# Nanobody designs against an ArsR family transcriptional regulator

Target, an ArsR family transcriptional regulator from Euryarchaeota: MKKETIDLFFSTKTLQIFLKMDEEDYVANIRHKVGCMYSYTTAKMRAFEKLGLVTSERKGRVVWYKLTDRGRVLREKLKDLVEG

Starting nanobody (both chains numbered sequentially): EVQLVESGGGLVQTGGSLRLSCTASGSITRFFSMGWYRQVPGTQYELVAGILSDGTIVYEDSVKGRFTISRDNAKNTLYLQMNSLKPEDTGMYYCAGIRSKYLRDSWGQGTQVTVSS

The structures and binding effects below are a prediction model's estimates, and none was measured.

## 1. S33A

S33A, in CDR1 of the starting nanobody, left predicted affinity about unchanged. Serine had hydrogen-bonded to the backbone of target F9 and rested against F10. Alanine kept only the F10 contact, suggesting that the bond was dispensable. The starting design remained the parent.

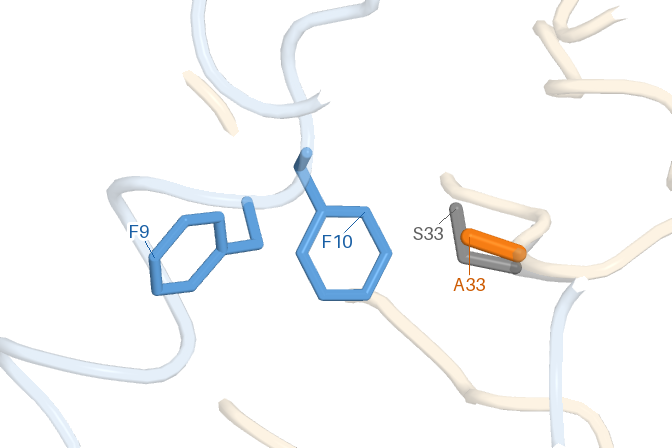
S33A beside target F9 and F10, with the old side chain gray, the new one orange and target residues blue. Here and below, any dashes link polar atoms that lie close in one sampled model; some don't hold up in repeat predictions, and the text doesn't count them.

## 2. V58G and K101G

Combining V58G in CDR2 with K101G in CDR3 gave a predicted loss. Valine had lain against target M1 and F10, whereas glycine only grazed M1 and I6. G101 kept the backbone hydrogen bond to target V82 but lost lysine's contact with E83. Reduced packing or a looser backbone at either site could have been responsible. Neither substitution was kept.

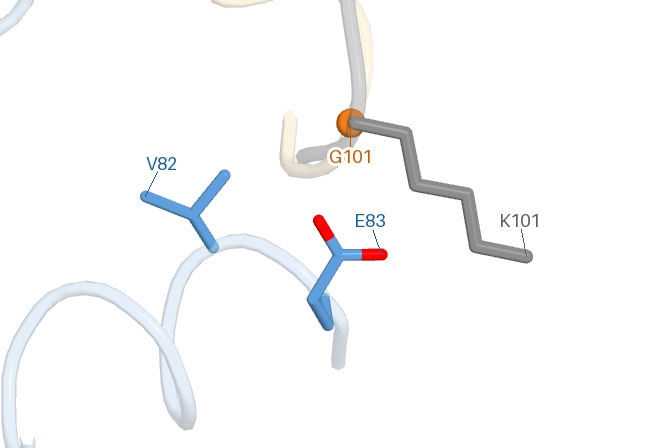
K101G with target V82 and E83.

## 3. S53E and S100F

Predicted affinity was far lower with S53E in CDR2 and S100F in CDR3, and both were discarded. The two serines had brushed target L81, with S100 also near V82. The variant could not be placed reliably, so its contacts offered no explanation.

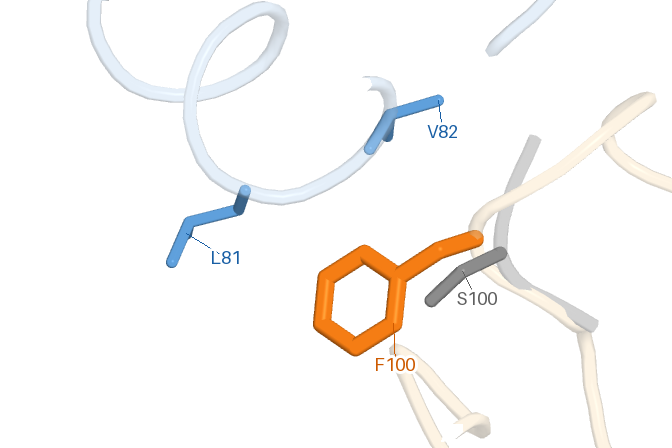
S100F near target L81 and V82.

## 4. F32Y and L52E

F32Y in CDR1 together with L52E in CDR2 caused a large predicted loss. F32 had nestled among target F9, L15, L78, L81 and V82, while L52 covered F9 and F10. No trustworthy binding mode emerged. A hydroxyl or a carboxylate would plausibly be costly to bury against these nonpolar residues, though their effects were not separated. The parent stood.

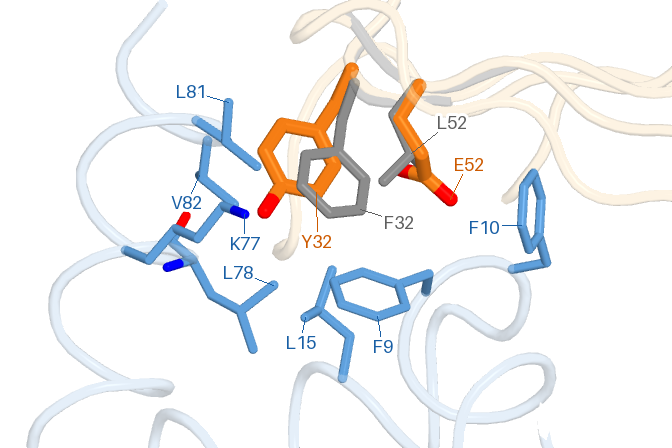
F32Y and L52E laid onto the parent's pose, with target F9, F10, L15, L78, L81 and V82.

## 5. S33H

With S33H, predicted affinity was much lower, and serine was retained. The variant's placement was too uncertain to interpret, but a rigid, polar ring may have fitted poorly where serine had met target F9 and F10.

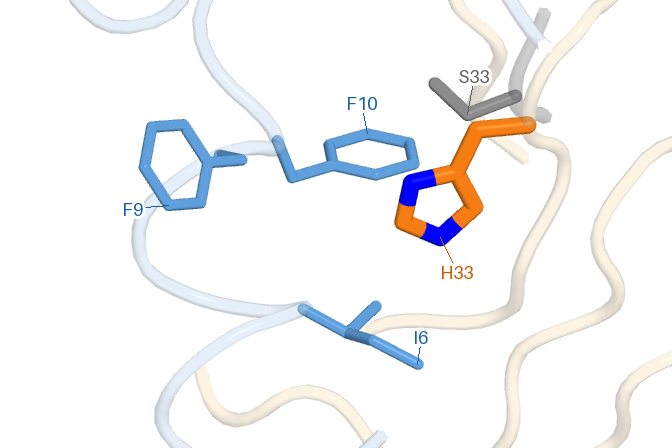
S33H with target I6, F9 and F10.

## 6. V58T

V58T produced a predicted gain and gave a new parent. Valine had touched target M1 and F10; threonine touched I6 and F10 and hydrogen-bonded to D7. Threonine has nearly valine's shape, so it probably preserved packing while offering a hydroxyl to the polar edge of this helix. The gain came although binder S33 and L52 lost their contacts with target F9.

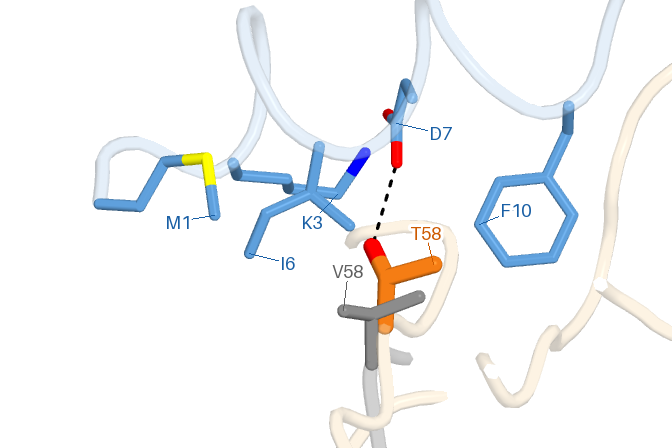
V58T with target M1, K3, I6, D7 and F10.

## 7. K101R

K101R made no appreciable difference to predicted affinity and was not adopted. Like lysine, arginine lay against target E83 and retained the bond to V82, which joined the two backbones and needed no particular side chain.

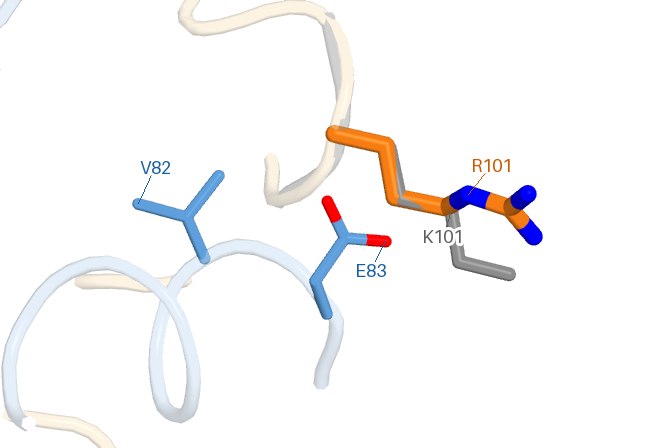
K101R beside target V82 and E83.

## 8. I28L and T58V

I28L in CDR1, paired with the reversion T58V, brought a predicted loss. Neither residue at position 28 made a lasting target contact. V58 gave up target I6 and the D7 hydrogen bond, returning to M1 and F10. This mirrored design 6 and pointed to the missing hydroxyl as the likely cause. The parent kept I28 and T58.

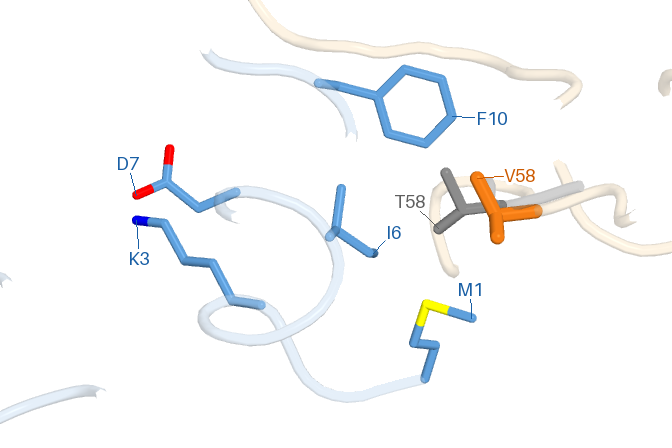
T58V with target M1, K3, I6, D7 and F10.

## 9. S100R and Y102T

Predicted affinity was higher with the CDR3 substitutions S100R and Y102T, and both entered the parent. Where serine had only skimmed the target, arginine hydrogen-bonded to the L81 backbone and leaned on V82. Position 102 had no persistent contact before or after. The hydrogen bond to target T12 also passed from binder D105 to the L103 backbone. The loop may have seated better, but neither substitution could be credited alone.

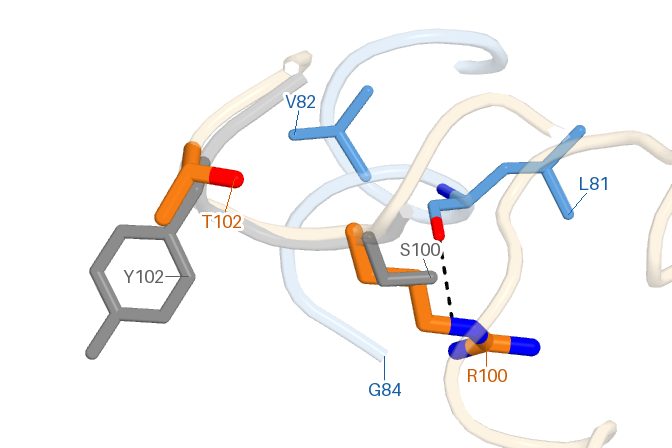
S100R and Y102T with target L81, V82 and G84.

## 10. K101W

K101W was neutral for predicted affinity, so lysine stayed. Tryptophan preserved the backbone bond to target V82 and added contact with E83, while binder I98 reached target L15. As with arginine, the side chain here seemed to matter little.

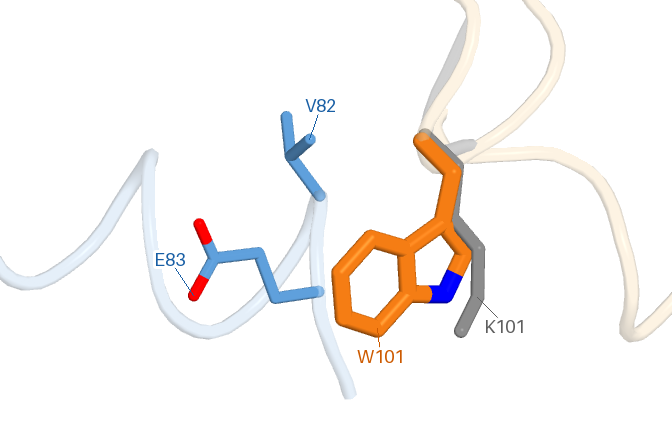
K101W beside target V82 and E83.

## 11. F32I

F32I led to a predicted loss and was dropped. Phenylalanine had spanned target L15, L78, L81 and V82, but isoleucine reached only L81 and V82. Binder L103 also lost its hold on target T12 and V82. Hydrophobicity alone was apparently insufficient, and the larger, flat ring probably filled this patch better.

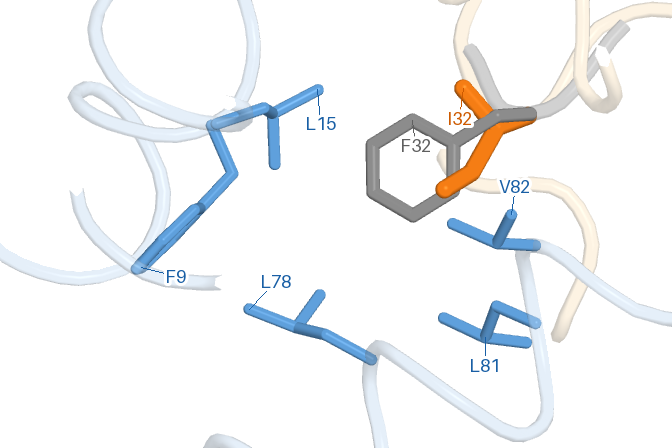
F32I among target F9, L15, L78, L81 and V82.

## 12. T58I and K101F

A large predicted loss followed T58I with K101F, leaving the parent in place. Isoleucine, like valine, touched target M1 and F10 without the I6 contact or D7 bond. Binder T56 and Y59 also disengaged from target I6 and K3, respectively. F101 kept the backbone bond to target V82 and touched E83. Since position 101 had tolerated tryptophan, T58I was the likelier cause.

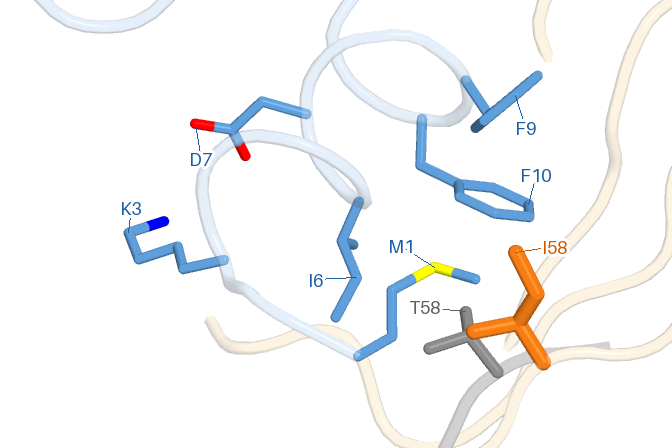
T58I with target M1, K3, I6, D7, F9 and F10.

## 13. F32A and L103F

F32A combined with L103F in CDR3 made predicted affinity much lower. Of the hydrophobic patch on the target, alanine reached only V82. F103 kept leucine's contacts with target L15, Q16 and V82 and added L19, but lost the backbone bond to T12. The new ring apparently could not make up for the one removed, and may have done harm itself. Both were rejected.

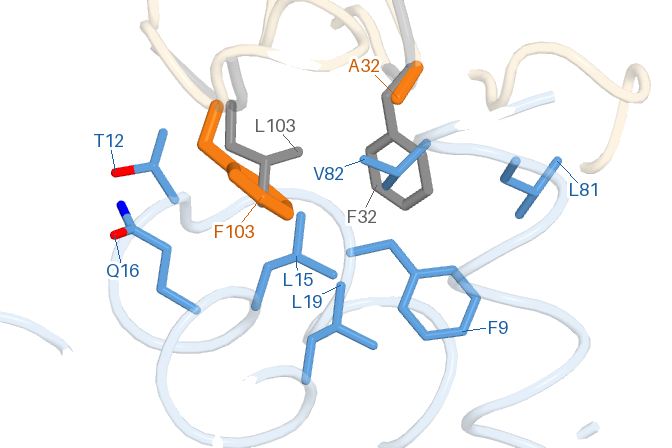
F32A and L103F with target F9, T12, L15, Q16, L19, L81 and V82.

## 14. F32I and I98Y

Pairing F32I with I98Y in CDR3 resulted in a large predicted loss, and neither was retained. I32 again missed target L78. I98 had sat against target F10, S11 and T12; tyrosine instead contacted S11 and L15 and hydrogen-bonded to the S11 and K13 backbones. Binder K101 lost its bond to target V82. The loss exceeded that from F32I alone, suggesting that tyrosine's bulk disturbed CDR3 despite the new bonds.

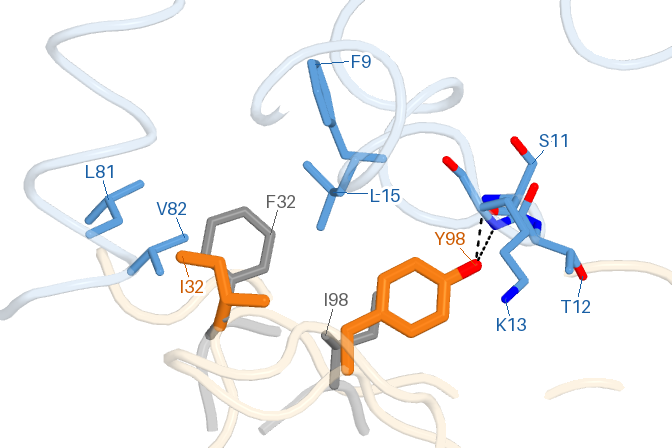
F32I and I98Y with target F9, S11, T12, K13, L15, L81 and V82.

## 15. S33K and L52I

Predicted affinity was far lower for S33K with L52I, so the parent was unchanged. Both positions still touched target F10, and K33 hydrogen-bonded to its backbone while binder Y37 lost that bond. The salt bridge from binder D54 to target K77 disappeared, and binder K64 approached the like-charged target K3. A charge beside F10 may have shifted the interface, although L52I could have contributed.

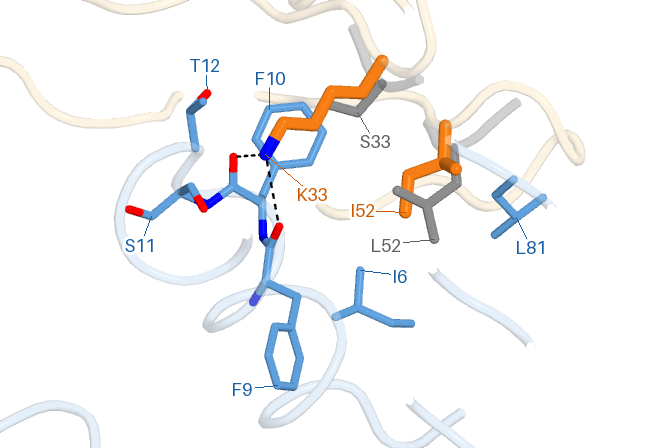
S33K and L52I with target I6, F9, F10, S11, T12 and L81.

## 16. S33I and R100A

S33I with R100A yielded a predicted gain, and this design became the parent. Isoleucine kept serine's contact with target F10, offering the ring more nonpolar surface. A100 still touched target V82, so arginine's lost bond to L81 was evidently not essential. Binder Y37 moved its hydrogen bond from target F10 to D7 and settled against F10, while binder L52 left F10 and F32 left L78. Better burial of F10 was a plausible explanation, but neither substitution was tried alone.

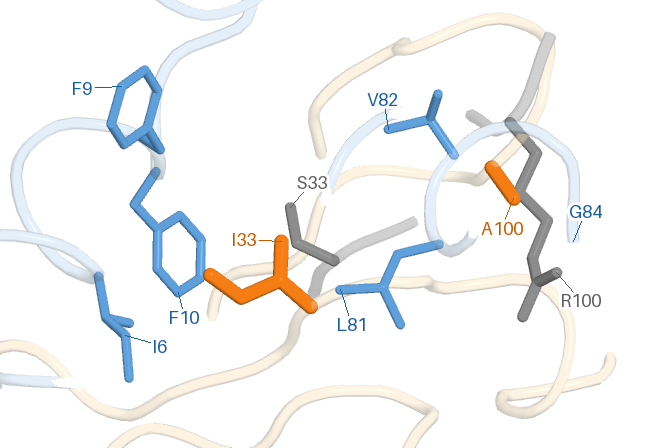
S33I and R100A with target I6, F9, F10, L81, V82 and G84.

## 17. D105Y

D105Y, in CDR3, left predicted affinity essentially level and was not kept. Aspartate had been in marginal contact with target T12, whereas tyrosine reached F10. With that ring already well covered, further contact perhaps added little.

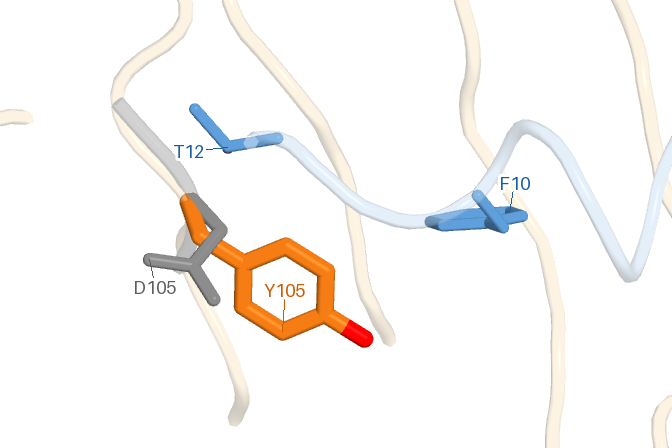
D105Y with target F10 and T12.

## The final design and what the target wants

Design 16 was the best overall, carrying S33I, V58T, S100A and Y102T. Its predicted affinity was far higher than that of the starting nanobody, and its interface was modelled with confidence.

Final sequence: EVQLVESGGGLVQTGGSLRLSCTASGSITRFFIMGWYRQVPGTQYELVAGILSDGTITYEDSVKGRFTISRDNAKNTLYLQMNSLKPEDTGMYYCAGIRAKTLRDSWGQGTQVTVSS

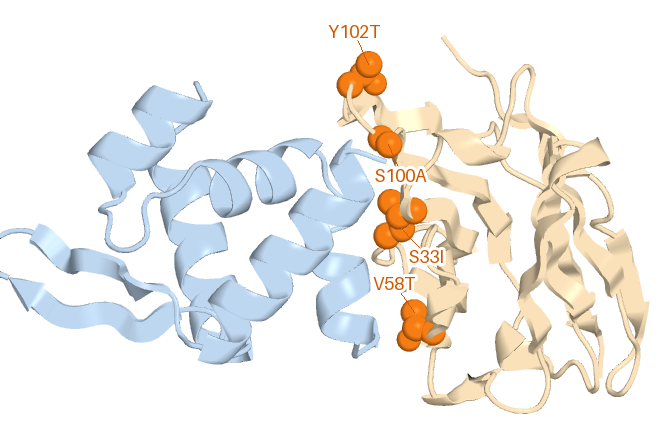
The final complex, with the target pale blue, the nanobody pale orange and side chains that differ from the start as orange spheres.

The predictions favored nonpolar coverage of two target areas. F10 was enclosed by binder I33, Y37, L47, A96 and I98. The patch around target L15, L81 and V82 was covered by binder F32, A100 and L103, and phenylalanine was the best residue tried at position 32.

Polar contacts bordered this core. Position 58 favored threonine, small and able to hydrogen-bond, with the target K3 backbone as its final partner. Binder Y37 bonded to target D7, and binder D54 and E60 formed salt bridges with target K77 and K3. CDR3 used the backbones of K101 and L103 to hold target V82 and T12, while positions 101 and 105 tolerated aromatic side chains without benefit.

The predictions argued against shrinking F32, removing the hydroxyl at 58 or placing histidine at 33. Less certainly, since they came in pairs, they disfavored charges at 33, 52 and 53, tyrosine at 32, and aromatic rings at 98, 100 and 103.